Editing a nanobody against PTS sugar transporter subunit IIB

The target is PTS sugar transporter subunit IIB from Oscillospiraceae: MDITSKKFNILACCAAGNGCCQLVSLKVKRVFTKLGLKCNVEANTVSVGKAIGQKYDVVYCSVSLEPQFADAKRKGAHVIPLKNIMSEAEIEEKTRAYLDELSKA

The starting nanobody, numbered sequentially along its chain, is: QVKLEESGGGLVQAGRSLRLSCAASEHLDSLAAMGWFRQAPGKERESVAVILLKIGLRSYADSVKGRFTISRDNAKKTLYLQMNSLKPEDTAVYYCAARGYEDDDYASWGQGTQVTVSS

Predicted complex (target, then binder):
């Protein structure tokens, strides 16, 4: 897959649509930008995200919320669970691993 | 805005090799991506090879995979395209382009260098 020209559509999900979602989405945007990638990051609740997550290139959520995405994963969603949603370092590490897998596919 | 100057084009026989260079006016660390594009007569410009400069991830057009290699030399502020096993279908004007971290599209373009591959 040619990811060098792609604009990624990204979903950041939290339990509730509070400032937490916004902060995670900003950190994800910063990571993609720092890596030289183009993206659009949306924040939403788990209630919405579990129903539409397969429409995004990738979904970020906390590890505790990952089980709620089982149906979305069956429909093709790629979910990156985060142990610490505030850790930009963890977001970058897992994003790099995701991109590496995409470049091999 | 970064200035880009291509060089290294010319006339070459099929099966031979050529290396294109693109000198940038700024350190490559200030750029998110650089690439080589080409336009043959009567055709639309197409992407040939792209590199994400921070992580070194490269992509190539299917028509050049295994034959062309994109690389860079940060100290010289230069992007390269090594073109091996050249074919007449590779005949085109080759452009170097760069994209900033906040840009969705390539905003900086060189003047182009002609590559002609004869049979």
């Amino acid at each position: 897959m040619d990811i060098t020209s792609k604009k990624f559509n990204i979903l950041a999900c939290c339990a509730a649509g509070n400032g937490c979602c916004q902060l995670v989405s900003l950190k994800v945007k910063r990571v993609f930008t720092k890596l030289g990638l183009k993206c659009n990051v949306e924040a939403n609740t788990v209630s919405v995200g579990k129903a539409i997550g397969q429409k995004y290139d990738v979904v970020y959520c906390s590890v505790s919320l990952e089980p709620q995405f089982a149906d979305a994963k069956r429909k093709g969603a790629h979910v990156i669970p985060l142990k610490n949603i505030m850790s930009e370092a963890e977001i970058e590490e897992k994003t790099r691993a995701y991109l590496d897998e995409l470049s091999k596919a | 805005q970064v200035k880009l100057e291509e060089s290294g084009g010319g006339l070459v026989q099929a099966g031979r090799s050529l290396r294109l260079s693109c000198a940038a006016s700024e350190h490559l660390d200030s750029l998110a991506a650089m690439g080589w594009f080409r336009q043959a007569p009567g055709k639309e410009r197409e992407s040939v090879a792209v590199i994400l400069l921070k992580i070194g991830l490269r992509s190539y057009a299917d028509s050049v995979k295994g034959r062309f290699t994109i690389s860079r030399d940060n100290a010289k502020k230069t992007l390269y395209l090594q073109m091996n096993s050249l074919k007449p279908e590779d005949t085109a004007v080759y452009y170097c382009a760069a994209r900033g971290y906040e840009d969705d599209d390539y905003a900086s373009w060189g003047q182009g260098t002609q590559v002609t591959v004869s049979s």

All structures and binding effects described here are computed predictions, not laboratory measurements.

Design 1. For binding to the target, A32T is predicted to be strongly detrimental. In CDR1, alanine rests against the target's G36, whereas threonine meets K34 instead. The binder's Y101 also loses its packing on T33 and G36. A glycine allows close approach, so the branched threonine may be too bulky here. The starting design remains the running best.

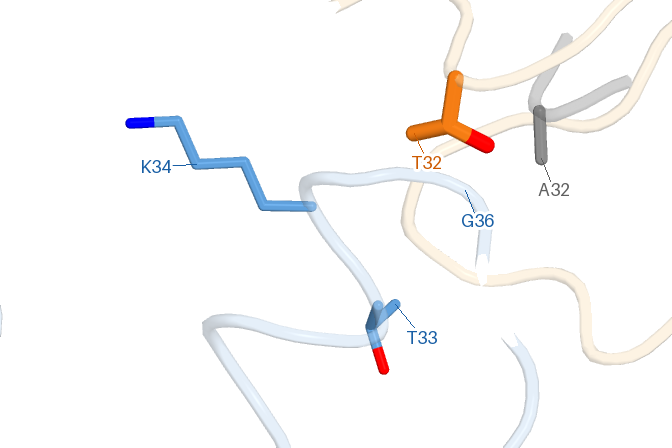
A32T beside target T33, K34 and G36, with the old side chain gray, the new one orange and target residues blue. Dashes in these pictures mark polar contacts in a single prediction; the text counts only contacts that most of the models share.

Design 2. With A107R, predicted target binding is enhanced. Neither alanine nor arginine at this CDR3 position touches the target steadily. The binder's D104 gains packing on the target's K7, which might reflect a subtle adjustment of the loop, but the contacts offer no direct explanation. A107R is carried forward.

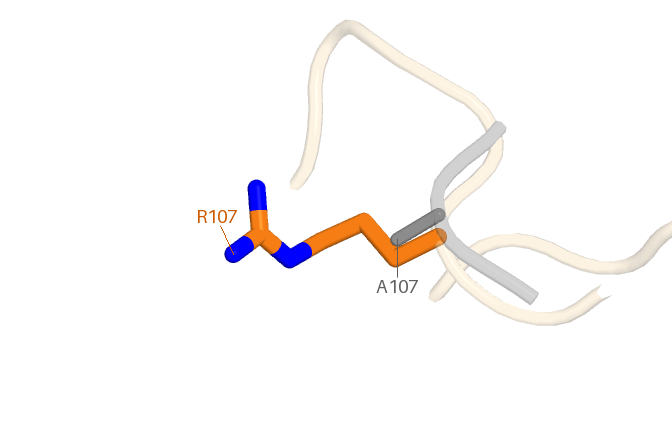
A107R, with no target residue close enough to be drawn.

Design 3. The R99K variant shows much poorer predicted binding. Arginine in CDR3 hydrogen-bonds to the backbone of the target's G36 and packs on K38, despite their like charges. Lysine keeps the G36 bond but leaves K38 for T4, and the binder shifts, separating A32 from the target's G36. Arginine's reach and flat guanidinium group therefore seem to matter beyond its charge.

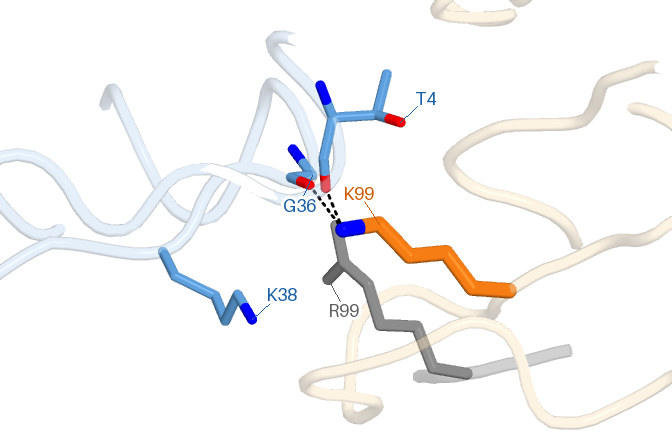
R99K with target T4, G36 and K38.

Design 4. The V50I + L57Y + S59K + D104E variant is predicted to bind about as well as the running best. In CDR2, I50 packs on the target's T4 as valine did, and Y57 adds a hydrogen bond to the backbone of the target's M1. K59 gives up serine's hydrogen bonds to D2 and T4. In CDR3, E104 preserves the salt bridge to the target's K7. Gains and losses may cancel, and none of these edits is kept.

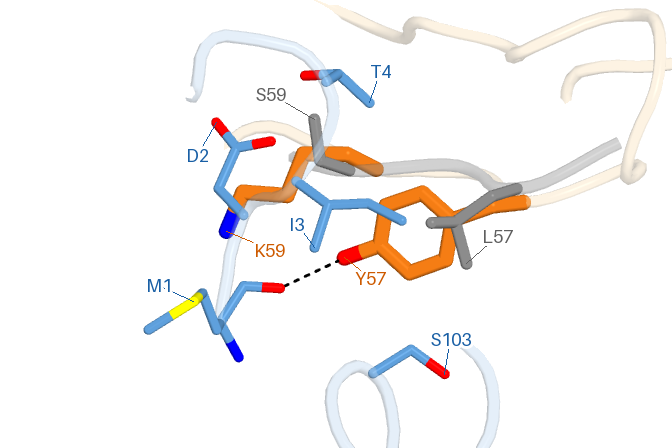
L57Y and S59K with target M1, D2, I3, T4 and S103.

Design 5. Per the model, A32L + V50N + R99Y + D104Q probably lowers affinity sharply. No reliable pose emerges, so the new contacts are unknown. The edits enlarge the residue facing the target's G36, put a polar amide against T4, replace the arginine that bonds to G36 and remove the charge paired with K7. Any of these could contribute.

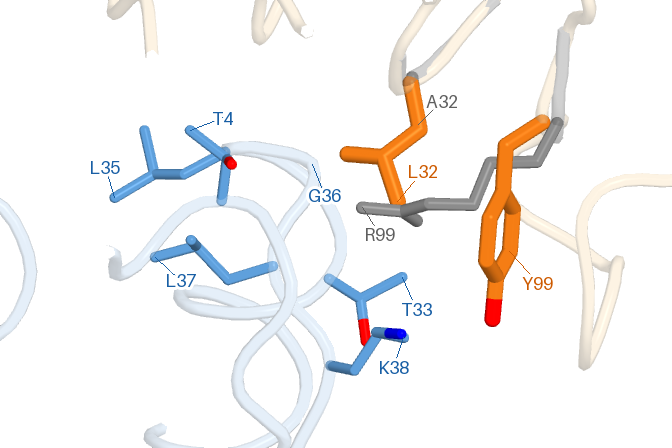
R99Y and A32L laid onto the earlier pose, with target T4, T33, L35, G36, L37 and K38.

Design 6. In the prediction, V50W + L52F + S59T + Y101H is highly detrimental to binding. Again the binder has no dependable placement. V50, L52 and S59 all meet the target's T4 in the running best, so enlarging them together plausibly crowds it. Histidine also offers less surface than tyrosine to the target's T33, K34 and G36. The individual effects cannot be separated.

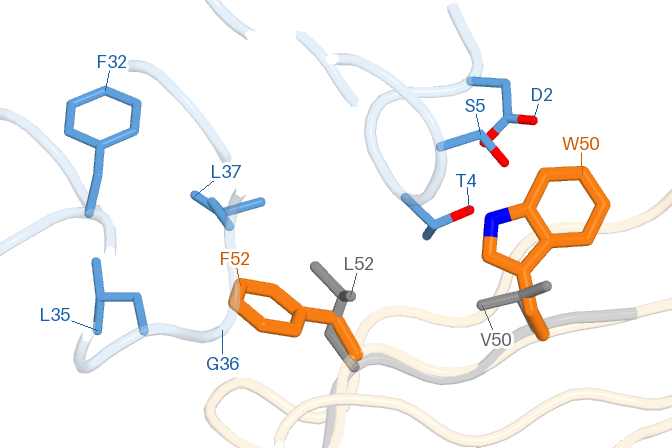
L52F and V50W laid onto the earlier pose, with target D2, T4, S5, F32, L35, G36 and L37.

Design 7. With I55V + R99P + D103N + D104E, modelled binding is greatly diminished. The pose is too uncertain to read. Beforehand, I55 packs on the target's L35, and the binder's D103 only grazes K38. Since D104E is tolerated within design 4, R99P is a likelier suspect: proline cannot supply arginine's hydrogen bond to the target's G36, and it constrains the loop. This design does not isolate it, however.

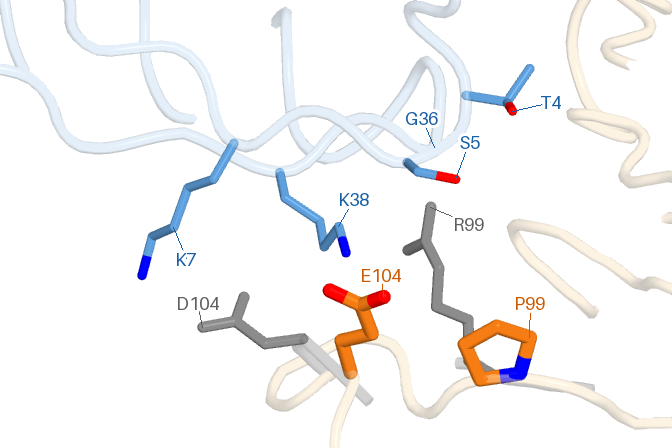
D104E and R99P laid onto the earlier pose, with target T4, S5, K7, G36 and K38.

Design 8. The L52Y variant shows far poorer computed binding. Leucine in CDR2 fits against the target's T4 and L37, while tyrosine yields no credible pose. Because this edit stands alone, it points to position 52 itself, where a large, rigid ring probably does not fit.

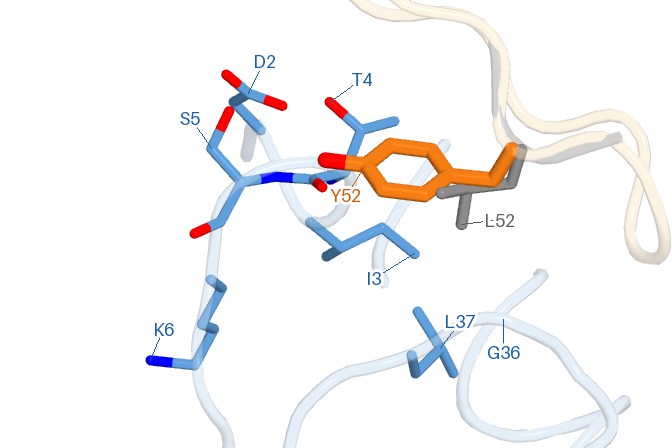
L52Y laid onto the earlier pose, with target D2, I3, T4, S5, K6, G36 and L37.

Design 9. The E102D variant is essentially no different from the running best in predicted binding. Both acids only brush the target's T33 from CDR3, so shortening the side chain apparently changes little. E102 stays.

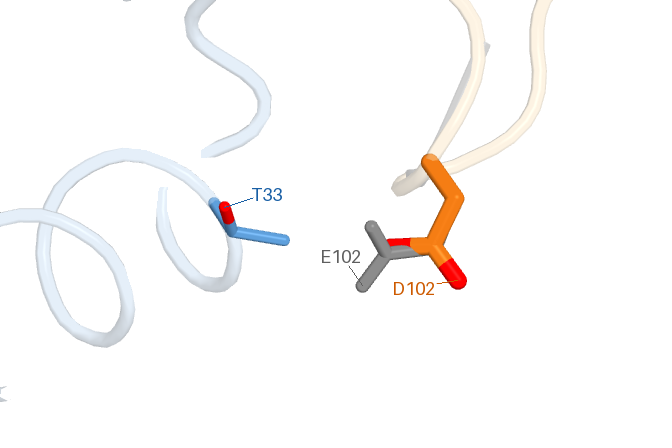
E102D with target T33.

Design 10. According to the model, D104S probably reduces affinity by a large margin. Aspartate forms a salt bridge with the target's K7, packs on K7 and K38, and hydrogen-bonds to K38 through its backbone. Serine retains only a glancing contact with K38, and the binder's A32 and R99 lose packing too. Together with the glutamate of design 4, this suggests that an acid here anchors CDR3.

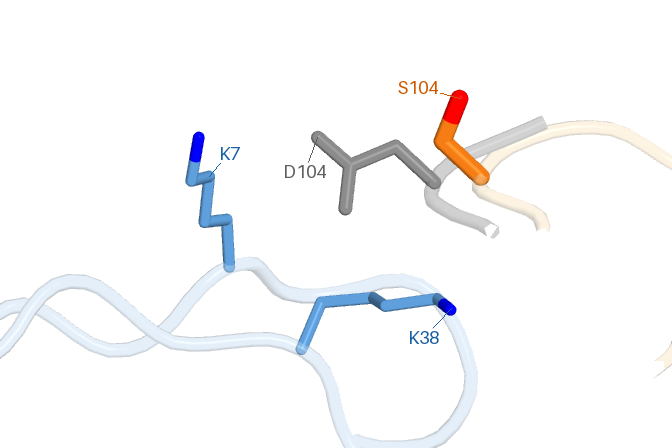
D104S with target K7 and K38.

Design 11. For target binding, I55L is expected to be beneficial. Isoleucine in CDR2 packs on the target's L35, while leucine reaches both L35 and L37, although the binder's L52 lets go of L37. Moving the branch farther from the backbone seems to suit this hydrophobic patch at no cost in size. I55L joins A107R in the running best.

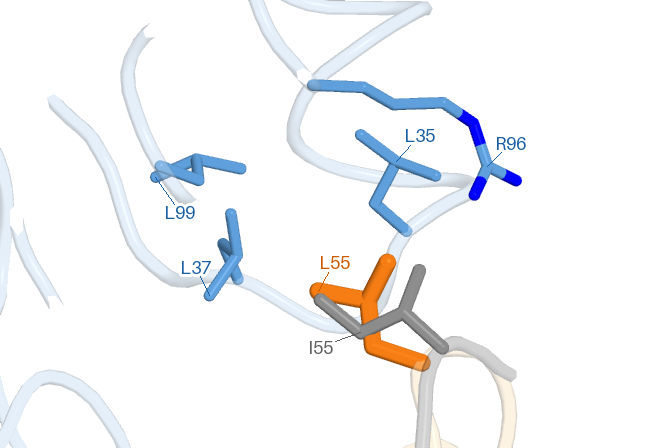
I55L with target L35, L37, R96 and L99.

Design 12. With Y101A, predicted binding is diminished. The CDR3 tyrosine lies across the target's T33, K34 and G36, where a helix gives way to a loop. Alanine reaches only T33, so the loss probably reflects the surface left uncovered. Y101 is retained.

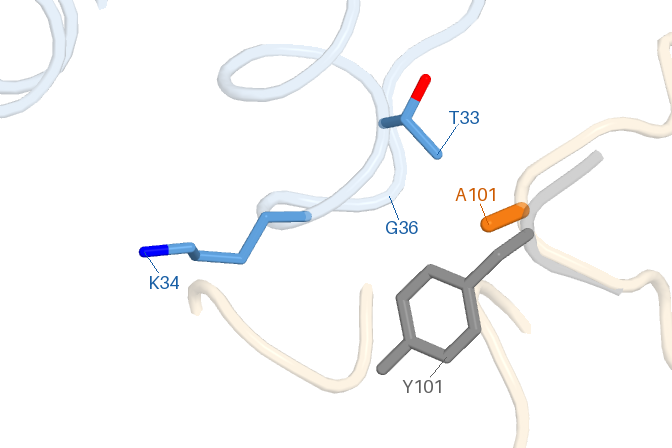
Y101A with target T33, K34 and G36.

Design 13. The K54I + L57V + R58K + E102D variant shows better predicted binding. I54 packs on the target's L35 as lysine did, but is a more natural hydrophobic partner and removes a positive charge near the target's K34. V57 keeps the contact with I3, which the binder's L52 now also reaches. K58, like arginine, hardly meets T4. D102 forms a salt bridge with the target's K29, although E102D alone was neutral in design 9. No single edit can be credited, and all four are carried forward.

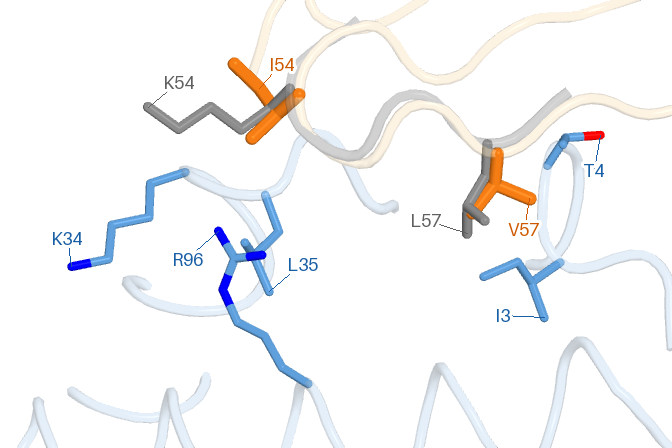
K54I and L57V with target I3, T4, K34, L35 and R96.

Design 14. The L52F variant is predicted to be a much weaker binder than the running best. Leucine packs on the target's I3 and T4, whereas phenylalanine leaves I3 and spreads over T4, G36 and L37. The binder shifts, and its A32, V50 and V57 lose their packing. As with tyrosine in design 8, the ring appears too bulky, gaining contacts at its neighbours' expense.

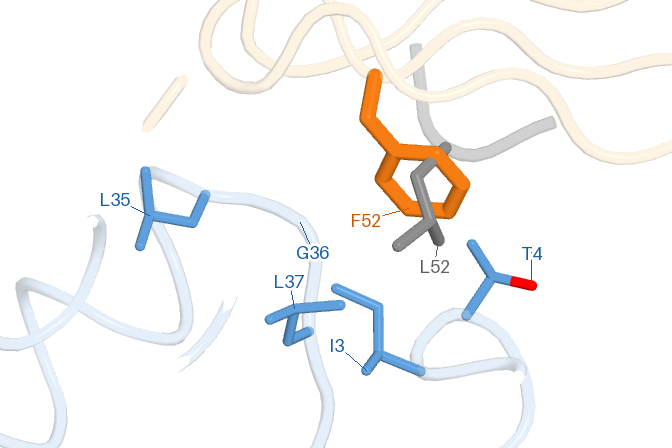
L52F with target I3, T4, L35, G36 and L37.

Design 15. Per the model, D102W probably leaves affinity about the same. Tryptophan trades the salt bridge with the target's K29 for packing on T33. Either these contacts are of similar worth or neither matters much, and the position seems permissive. D102 stays.

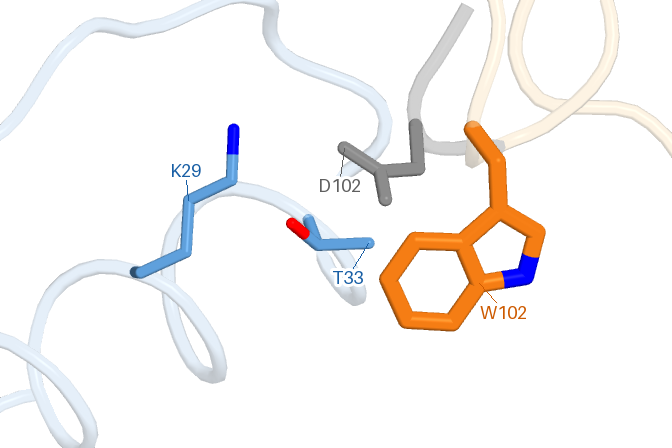
D102W with target K29 and T33.

Design 16. For predicted binding, I54S + S59D + R99Q + D104N is severely detrimental. No trustworthy pose results. The edits remove hydrophobic bulk from beside the target's L35, place a charge against T4, and neutralize the CDR3 residues that engage G36, K38 and K7. The result agrees with designs 3 and 10, but cannot be assigned to one edit.

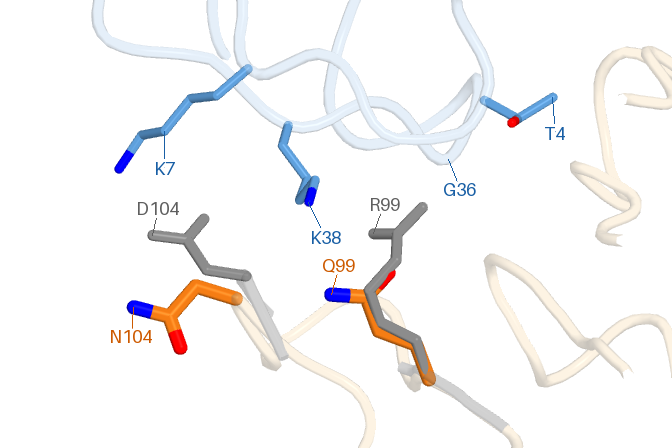
D104N and R99Q laid onto the earlier pose, with target T4, K7, G36 and K38.

The best design overall is design 13, which carries K54I + I55L + L57V + R58K + E102D + A107R. It is predicted to bind far better than the starting nanobody, with a confidently modelled interface.

Its sequence is: QVKLEESGGGLVQAGRSLRLSCAASEHLDSLAAMGWFRQAPGKERESVAVILLILGVKSYADSVKGRFTISRDNAKKTLYLQMNSLKPEDTAVYYCAARGYDDDDYRSWGQGTQVTVSS

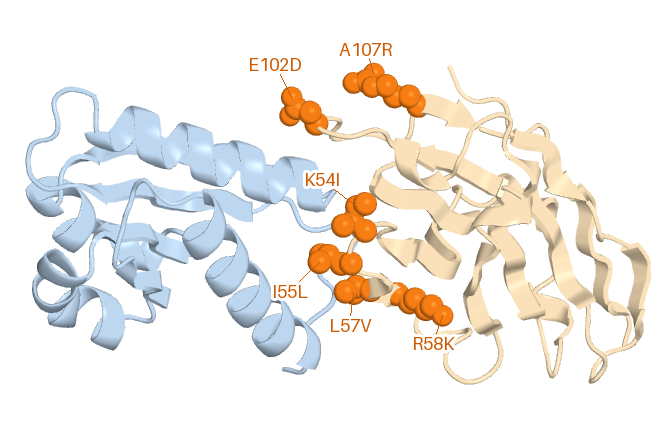
The final complex, with the target pale blue, the binder pale orange and side chains that differ from the start shown as orange spheres.

Against this target, the predictions favor aliphatic side chains in CDR2. The binder's V50, L52 and V57 cover the target's I3 and T4, with S59 hydrogen-bonding to T4, while I54 and L55 cover L35 and L37. Leucine is preferred to isoleucine at 55, though the support for I54 and V57 comes only from a combined edit. In CDR1, a small alanine at 32 suits the target's G36.

In CDR3, the predictions favor arginine at 99 for the target's G36 backbone and K38, a broad side chain such as tyrosine at 101 for T33, K34 and G36, and an acid at 104 for K7. Position 102 accepts either an acid or tryptophan, and arginine at 107 is favored without a steady contact. The changes to avoid are added bulk at 32, aromatic rings at 52, replacing arginine at 99 even with lysine, trimming 101 to alanine and removing the negative charge at 104.